Antibody Fv variants against a Phreatobacter VapC toxin family PIN domain ribonuclease

Target sequence: MDAIDTNILVRIIIRDDEDMYRRAAAALSQGPVLVPTTVLLEAEWVLRGRYGLDRDAIADSLTAFLGLPQVETQTPDAIHSALKLMRAGIDFADALHLSTAAPARRFVTLDVPLARRAQRLATPTPVSLA

Starting Fv, numbered sequentially along each chain: VH: EVQLQESGPSLVKPSQTLSLTCSVTGVPVKSHNWNWIRKFPGNKFEYMGYILVIGTTVYNPSLKSRISFTRDTSKNQFYLKLNSVTTEDTATYYCAISLNKIWGAGTTVTVSS VL: DVVMTQSPVSLPVSLGDQASISCRSSQSLEDLLFGSSVHWFLQKPGQSPKLLIYKVSNRASGVPDRFSGSGSGTDFTFKISRVEAEDLGVYFCFQSSYFPFTFGGGTKLEIK

Here is the predicted structure of the unmutated complex.
């Protein structure tokens, strides 16, 4: 099973370069592919910063891509939780941190807004302000 | 081979909604990303936004509260609606395929009382 | 928004002349992952825009080799080695590196 990078993911979603799209689609057609969690994080940043997608558009695009039958992640439940938290207003980076902290008893932060939002939401790991 | 044709009213009154259709031949609408661009008098272009294959839309912030894109994959068309138009929306409107390789012929819309 | 400043506004030429058009962006468009997404279009009177050069230096299909593009960072150049009558019209640069995507103000290529 091959892993894919951010450029492959973005070319499939955006299709702004037809030649690169065809090469990316060919890579996906060779069998199951793994999307690393860090690629999802970078993809969100690229889609927001370069392509102008808002929070819901990014969540929809990533959800649709991850729904392709050949696309796998190492932690599907954590990724699903992170996308849900993102739609609820948490930055995707923080949503991923919270959702992938699974063995930890709590997530400790200096970010007061994050701690307050997490108290109103059912986060996978309890959040504590330092 | 790929052809795009815009259609809609040539005259719209202020405060009304402008509705335009892009009719596509040669490729399926569902398989590509589609754009709307407009050209104002004086050779100034504005990129209005795009619709992705998955149906997600991205709009220029200058238009976000007034604009919407939709598509009908069975008719092979995609659509622009622009609410609450003013005379400053007078322009030639173009639809285009992703890559901006092929543009429609354009349709001129005048907003006037 | 990225501002694309295009010069000159008007470029009078004789047929057979070389022509050069400049486009400067308000911020660097260089990106290690995606490169610079600067493109050049020609709009002839009464016609829709046609893509000539994409991603700085790549000629679109069917575009003659007298058309070329170059540049990096904030500075991009479009050149015609020998102007023909069919080349007259308005040329636009366009960036698709950072949304909202933006066009230059245009350069009218016209006969002296």
């Amino acid at each position: 099973m091959d892993a894919i990078d951010t450029n492959i993911l973005v070319r499939i979603i955006i299709r702004d370069d037809e030649d690169m799209y065809r090469r990316a689609a060919a890579a996906l057609s060779q069998g199951p592919v793994l999307v690393p969690t860090t690629v999802l994080l970078e993809a969100e940043w690229v889609l927001r910063g370069r392509y102008g997608l808002d929070r819901d558009a990014i969540a929809d695009s990533l959800t649709a891509f991850l729904g392709l039958p050949q696309v796998e992640t190492q932690t599907p439940d954590a990724i699903h939780s992170a996308l849900k938290l993102m739609r609820a207003g948490i930055d995707f980076a923080d949503a991923l941190h919270l959702s992938t902290a699974a063995p930890a008893r709590r997530f400790v932060t200096l970010d007061v807004p994050l701690a307050r939002r997490a108290q109103r939401l059912a986060t996978p790991t309890p959040v504590s302000l330092a | 081979e790929v052809q795009l044709q815009e259609s809609g009213p040539s005259l719209v009154k202020p405060s009304q909604t402008l509705s335009l259709t892009c009719s596509v031949t040669g490729v399926p609408v569902k398989s590509h990303n589609w754009n709307w661009i407009r050209k104002f008098p004086g050779n100034k272009f504005e990129y209005m936004g795009y619709i992705l294959v998955i149906g997600t839309t991205v709009y220029n912030p200058s238009l976000k509260s007034r604009i919407s894109f939709t598509r009908d994959t069975s008719k092979n068309q995609f659509y622009l609606k622009l609410n609450s138009v003013t005379t400053e929306d007078t322009a030639t409107y173009y639809c285009a395929i992703s890559l901006n390789k092929i543009w429609g012929a354009g349709t001129t819309v005048t907003v006037s009382s | 928004d990225v501002v694309m400043t295009q010069s000159p506004v008007s470029l009078p030429v004789s047929l057979g002349d070389q022509a050069s058009i400049s486009c400067r962006s308000s911020q660097s468009l260089e990106d290690l992952l995606f490169g610079s997404s600067v493109h050049w279009f020609l709009q002839k009177p009464g016609q829709s825009p046609k893509l000539l050069i994409y991603k700085v230096s790549n000629r679109a299909s069917g575009v003659p080799d007298r058309f070329s593009g170059s540049g990096s960072g904030t500075d991009f150049t479009f050149k015609i080695s020998r102007v023909e009558a069919e080349d007259l019209g308005v040329y636009f640069c366009f960036q698709s590196s950072y949304f909202p995507f933006t066009f230059g103000g245009g350069t009218k290529l016209e006969i002296k």

All structures and binding effects described here are predicted from computer models, not measured.

1. Should the binder carry heavy-chain L99H + light-chain F101Y, its predicted affinity for the target rises. In CDR-H3, His99 keeps the leucine's packing against target Asp16 and adds a hydrogen bond to its backbone. In CDR-L3, Phe101 only grazes the target, whereas Tyr101 hydrogen-bonds to the backbone of target Arg50. Both edits supply polar groups to exposed backbone, which may outweigh the loss of a salt bridge between light-chain Asp31 and Arg50. Both are carried forward.

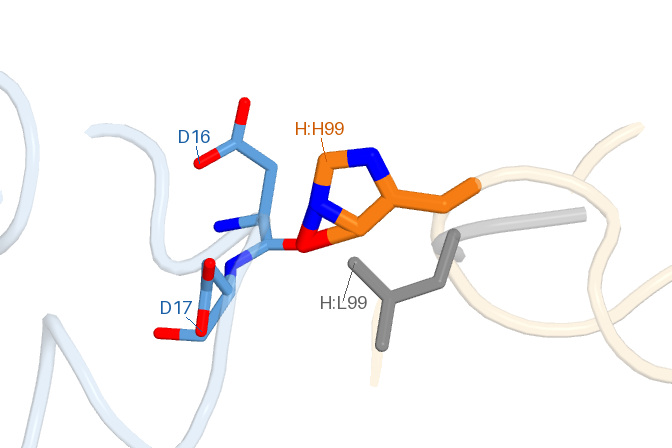
Heavy-chain L99H near target Asp16 and Asp17, with the old binder laid onto the new pose; in close-ups the old side chain is gray, the new one orange and target residues blue. Dashes in these pictures mark polar contacts in a single prediction; the description keeps to bonds found in a majority of the models.

2. The heavy-chain Y50L + L52I + S98R variant is predicted to be far less able to bind than the best design so far. In CDR-H2, Tyr50 hydrogen-bonds to the backbone of target Tyr51, while Leu50 has no hydroxyl and makes no lasting contact. Ile52 still packs against target Ile14 and also reaches Leu53. Arg98 gives up the serine's marginal contact with target Asp16. The lost hydrogen bond is a plausible cause, though not an isolated one.

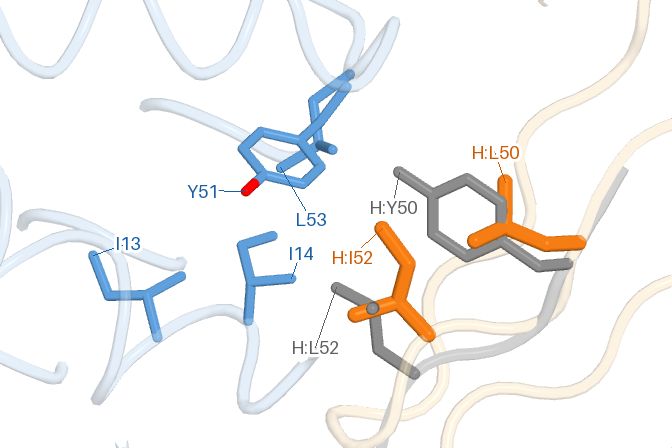
Heavy-chain L52I and Y50L with target Ile13, Ile14, Tyr51 and Leu53.

3. In the modelled complex, heavy-chain L52V + light-chain F34L binds far less favorably than the best design so far. Val52 retains contact with target Ile14, but with a shorter side chain. In CDR-L1, Phe34 lies against target Arg11, Val46 and Arg50, whereas Leu34 meets Arg50 and Tyr51. Shrinking both hydrophobic residues may leave the interface less well filled.

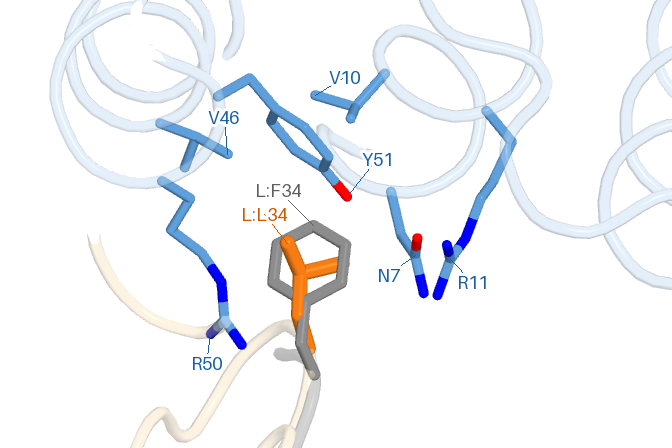
Light-chain F34L with target Arg11, Val46, Arg50 and Tyr51.

4. With heavy-chain N33D + H99I, affinity is expected to fall. Asn33 in CDR-H1 hydrogen-bonds to the backbone of target Ile14 and Arg15. Asp33 keeps only the bond to Arg15, consistent with a carboxylate being unable to donate a hydrogen bond as an amide does. Ile99 loses the histidine's bond and packing at target Asp16. This stretch of backbone appears to favor partners that can donate.

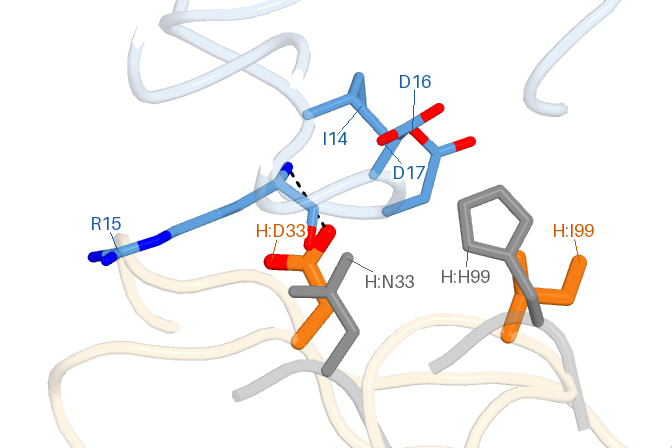
Heavy-chain N33D and H99I beside target Ile14, Arg15, Asp16 and Asp17.

5. Heavy-chain Y50F + L52K + light-chain F34I is predicted to leave the binder much less able to bind. The variant cannot be placed reliably on the target, so its contacts are unknown. Phe50 lacks the hydroxyl that bonds to target Tyr51, Lys52 puts a charge where leucine meets target Ile14, and Ile34 replaces the ring lying against target Arg11, Val46 and Arg50. Any of these could contribute.

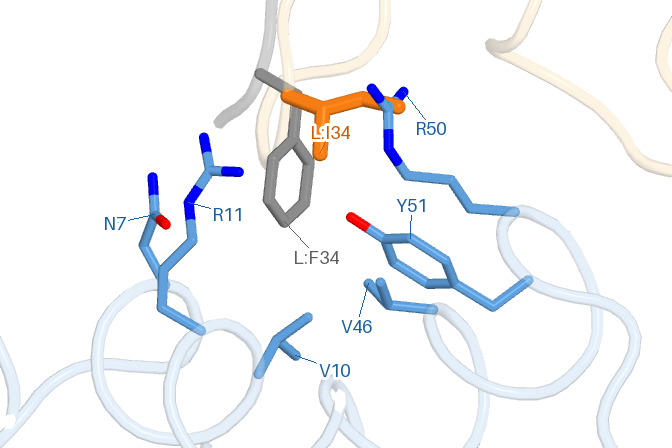
Light-chain F34I, laid onto the earlier design's pose, with target Arg11, Val46 and Arg50.

6. Modelled with the target, heavy-chain S31G + L52R + light-chain G35S binds much less favorably than the best design so far. Heavy-chain position 31 has no stable contact before or after, and light-chain Ser35 only brushes target Arg50. Arg52 trades the leucine's packing on target Ile14 for contact with Leu53 and a hydrogen bond to the Ile13 backbone. Heavy-chain Asn33 also loses its bond to Ile14. A long, charged residue probably suits this hydrophobic patch poorly.

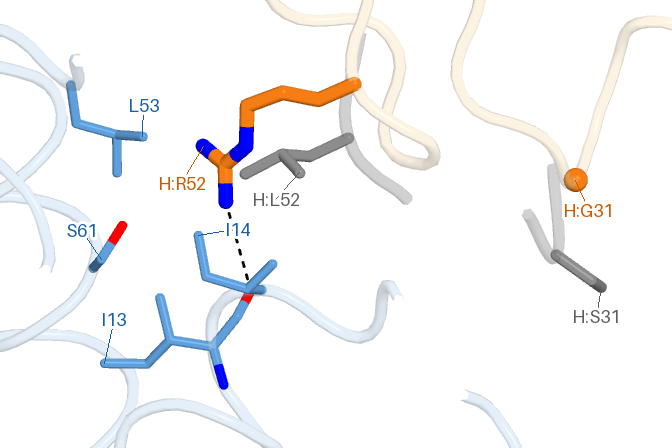
Heavy-chain L52R and S31G with target Ile13, Ile14, Leu53 and Ser61.

7. Should the binder carry heavy-chain V58M + light-chain L33V, its predicted affinity falls sharply. Before the edits, Val58 in CDR-H2 rests against target Gly52 and Leu53, and Leu33 in CDR-L1 against target Thr6 and Glu42. No dependable model of the new complex emerges. Methionine may crowd the first site or valine fall short of the second, but no contacts are available to decide.

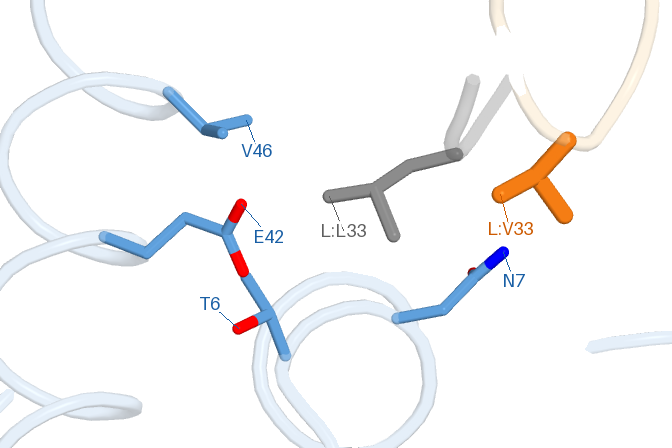
Light-chain L33V, laid onto the earlier design's pose, with target Thr6, Asn7, Glu42 and Val46.

8. The heavy-chain V53P + light-chain F34M + S97N variant is predicted to bind better than the best design so far. In CDR-H2, Val53 contacts target Arg15, whereas Pro53 packs against Ile13 and Ile14, a good match for its nonpolar ring. Heavy-chain Ser31 and His32 now engage Arg15, and Leu52 reaches target Leu53. Light-chain Met34 contacts target Arg50 and Tyr51, leaving Arg11 and Val46, while position 97 remains marginal at Arg50. Closer heavy-chain packing may offset several lost light-chain contacts. All three edits are carried forward.

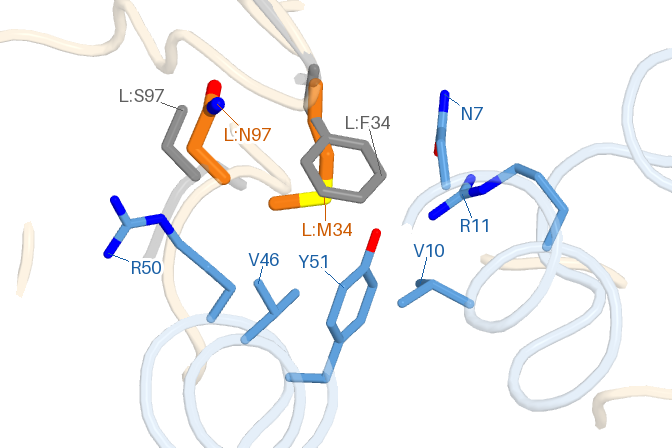
Light-chain F34M and S97N with target Arg11, Val46, Arg50 and Tyr51.

9. In the model, heavy-chain V58D + light-chain Y98W + F99D binds far less favorably than the best design so far, and its placement on the target is uncertain. Val58 had covered target Gly52 and Leu53, Tyr98 had lain along Arg50, and Phe99 had packed against Tyr51 and Gly52 while bonding backbone to backbone with Arg50. Placing carboxylates against this largely nonpolar surface is probably costly.

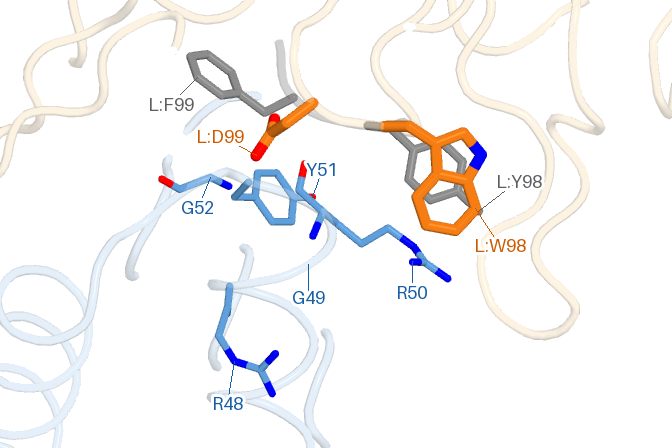
Light-chain F99D and Y98W, laid onto the earlier design's pose, with target Arg50, Tyr51 and Gly52.

10. With heavy-chain S31D + N33F + S98R, a large drop in affinity is expected. Asp31 preserves the serine's backbone hydrogen bond to target Arg15. Phe33 packs against target Ile14 and Asp16 but cannot make the asparagine's bond to the Ile14 backbone. Arg98 keeps contact with Asp16 and gains a salt bridge to target Glu18, while heavy-chain His32 loses Arg15. The added bulk may disturb this polar region more than the salt bridge helps.

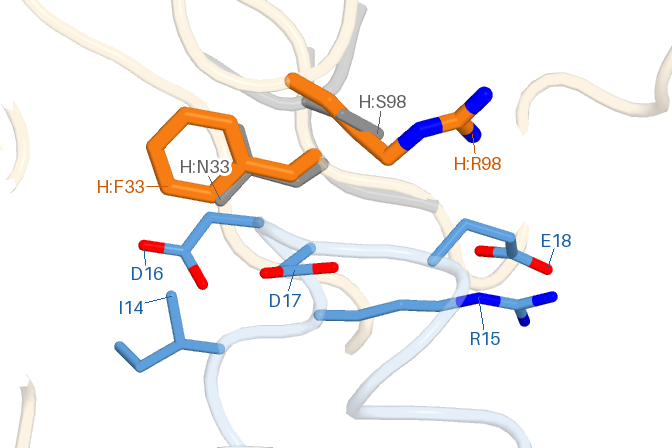
Heavy-chain S98R and N33F with target Ile14, Arg15, Asp16 and Glu18.

11. Heavy-chain L52F + light-chain Y101F is predicted to leave the binder far less able to bind. Phe52 adds target Ile13 to the leucine's contacts with Ile14 and Leu53, but neighboring Pro53 loses both isoleucines. Light-chain position 101 only skims the target with either residue. The larger ring at 52 therefore seems to displace useful packing, although its effect is not tested alone.

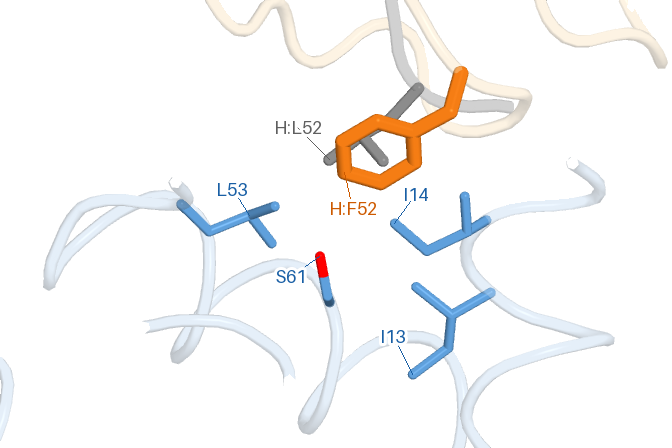
Heavy-chain L52F with target Ile13, Ile14, Leu53 and Ser61.

12. In the computed complex, heavy-chain H32L + T56M binds less favorably than the best design so far. Leu32 in CDR-H1 contacts target Arg15 as histidine does. In CDR-H2, Met56 packs against target Ala57 and Asp60, which threonine scarcely reaches, but offers the aspartate no polar partner. Heavy-chain Pro53 again loses target Ile13 and Ile14, which may account for the decline.

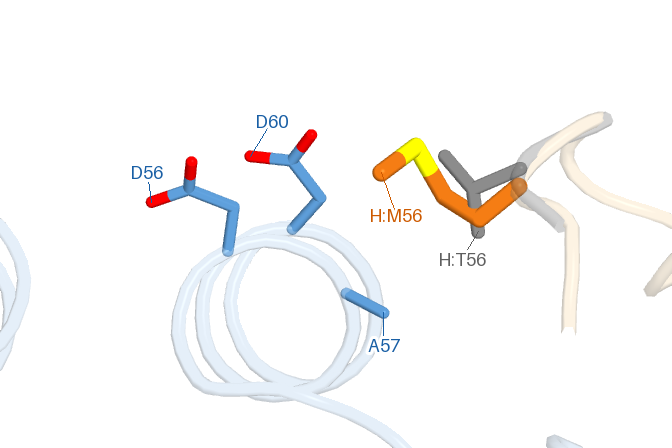
Heavy-chain T56M with target Asp56, Ala57 and Asp60.

13. Should the binder carry heavy-chain P53V + light-chain M34F, its predicted affinity falls. These edits restore the starting residues while keeping light-chain Asn97. Phe34 spreads over target Asn7, Val10, Arg11, Val46 and Arg50, more broadly than methionine. Val53, however, gives up target Ile13 and Ile14, and heavy-chain Ser31 and His32 lose Arg15. The result supports the Pro53 and Met34 pair without separating their contributions.

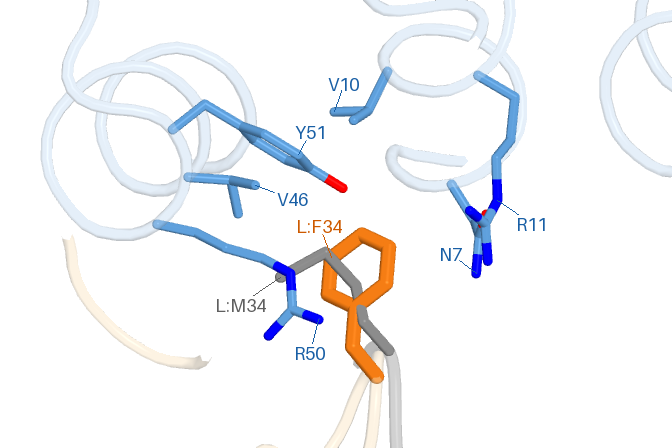
Light-chain M34F with target Asn7, Val10, Arg11, Val46 and Arg50.

14. The heavy-chain T56R + light-chain Y98K variant is predicted to bind better than the best design so far. Arg56 turns the threonine's marginal contact into packing against target Ala57 and Asp60 and a salt bridge with Asp60. Lys98 in CDR-L3 makes only glancing contact with target Arg50, where tyrosine had packed. The backbones of light-chain Leu33 and Met34 gain hydrogen bonds to target Asn7 and Arg11, respectively. Charge pairing at Asp60 is a likely contributor, and both edits are carried forward.

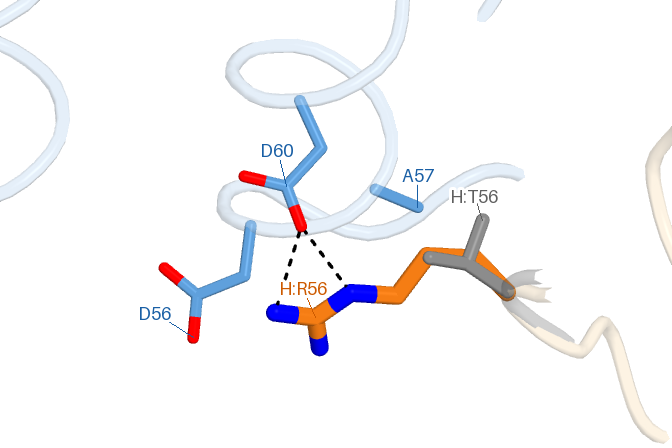
Heavy-chain T56R with target Asp56, Ala57 and Asp60.

15. When modelled, heavy-chain N33L + R56Q + light-chain S37G binds less favorably than the best design so far. Leu33 touches target Ile14 but loses the hydrogen bond to its backbone. Gln56 still packs against target Ala57 and Asp60, with a neutral hydrogen bond replacing the salt bridge. Gly37 in CDR-L1 loses the serine's bond to target Arg50. Each edit removes or weakens a polar interaction, so the cost may be shared.

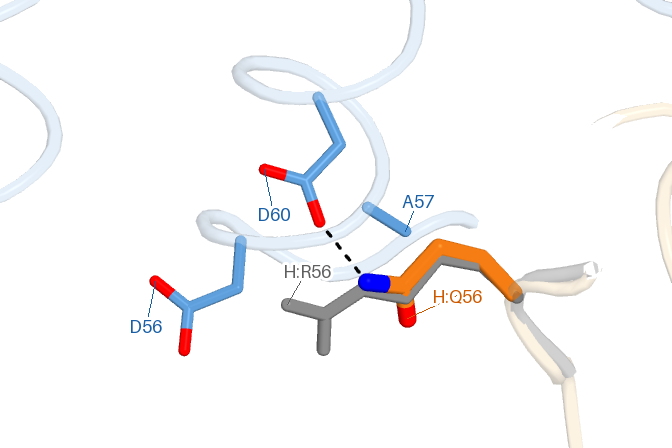
Heavy-chain R56Q with target Asp56, Ala57 and Asp60.

16. With heavy-chain S31K + light-chain L33E, affinity is expected to hold about steady. Lys31 keeps the backbone hydrogen bond to target Arg15, and Glu33 keeps the one to target Asn7. Glu33 also gives up the leucine's packing on target Thr6 and Glu42 and sits near the like charges of Asp5 and Glu42, while light-chain Met34 loses Arg11. The contacts do not explain why no penalty appears. Neither edit is carried forward.

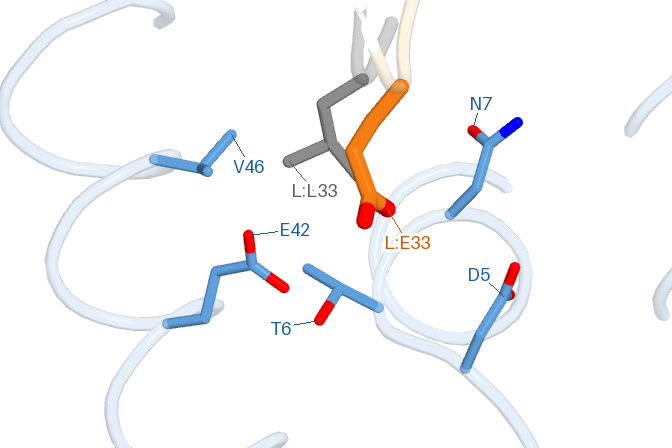
Light-chain L33E with target Asp5, Thr6, Asn7 and Glu42.

17. Heavy-chain S98R + light-chain M34Y + K98W is predicted to leave the binder less able to bind. Arg98 reaches target Glu18 but loses the serine's hydrogen bond to the Arg15 backbone and its contact with Asp16. Tyr34 gains target Val46 while losing Val10 and the backbone bond to Arg11. Trp98 packs against target Gly49 and Arg50, which lysine only grazes. The larger side chains appear to gain packing at the expense of hydrogen bonds.

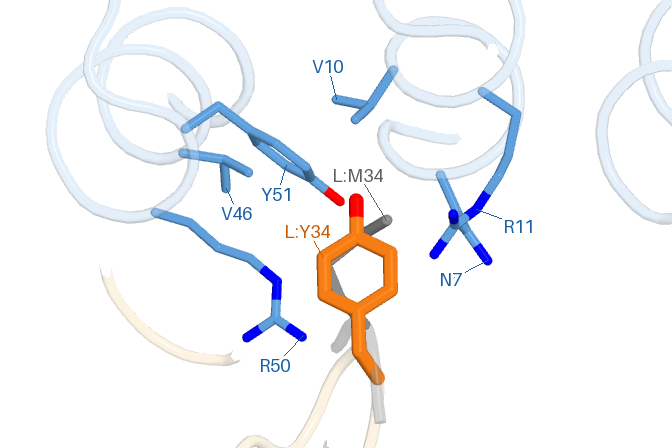
Light-chain M34Y with target Asn7, Val10, Arg11, Val46 and Arg50.

The best design overall is variant 14, which carries heavy-chain V53P + T56R + L99H and light-chain F34M + S97N + Y98K + F101Y. It is predicted to bind far better than the starting Fv, and its interface is modelled with confidence.

Final Fv: VH: EVQLQESGPSLVKPSQTLSLTCSVTGVPVKSHNWNWIRKFPGNKFEYMGYILPIGRTVYNPSLKSRISFTRDTSKNQFYLKLNSVTTEDTATYYCAISHNKIWGAGTTVTVSS VL: DVVMTQSPVSLPVSLGDQASISCRSSQSLEDLLMGSSVHWFLQKPGQSPKLLIYKVSNRASGVPDRFSGSGSGTDFTFKISRVEAEDLGVYFCFQSNKFPYTFGGGTKLEIK

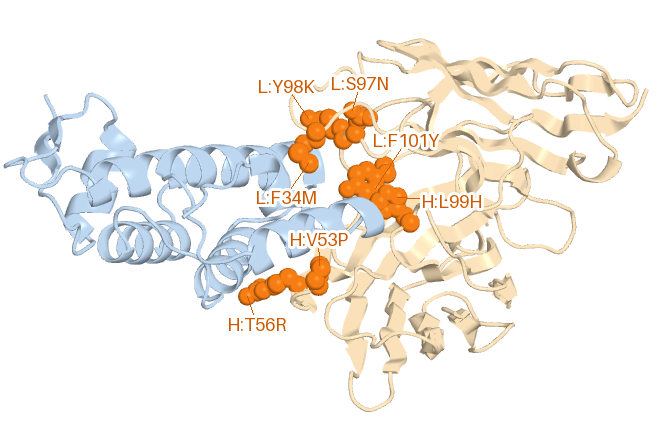
The final complex, with the target pale blue, the binder pale orange and side chains that differ from the start as orange spheres.

The predictions favor a binder that combines compact hydrophobic packing with hydrogen bonds to the target's backbone, although edits came in groups and individual preferences remain inferences. Target Ile13, Ile14, Gly52 and Leu53 are best served by heavy-chain Leu52, Pro53 and Val58. Every variant replacing Leu52 or Val58 has much weaker predicted binding. The backbone from target Ile14 to Asp16 favors modest polar residues, namely heavy-chain Asn33, Ser98 and His99, with His32 also bonding to Arg15. Target Asp60 favors a long, positive side chain such as heavy-chain Arg56.

Around target Arg50 and Tyr51, the predictions favor the hydroxyls of heavy-chain Tyr50 and light-chain Ser37, a salt bridge from light-chain Asp31, and the ring of light-chain Phe99. Flexible light-chain Met34 lies against target Asn7, Val10, Arg11 and Arg50, and light-chain Lys55 pairs with target Asp17. Heavy-chain position 31 and light-chain position 33 bond through their backbones and tolerate charge in one variant, though without predicted gain. The changes to avoid are charged or resized residues at heavy-chain 52 and 58, aspartate at light-chain 99, arginine at heavy-chain 98, and loss of the hydrogen-bond donors at heavy-chain 33 and 50.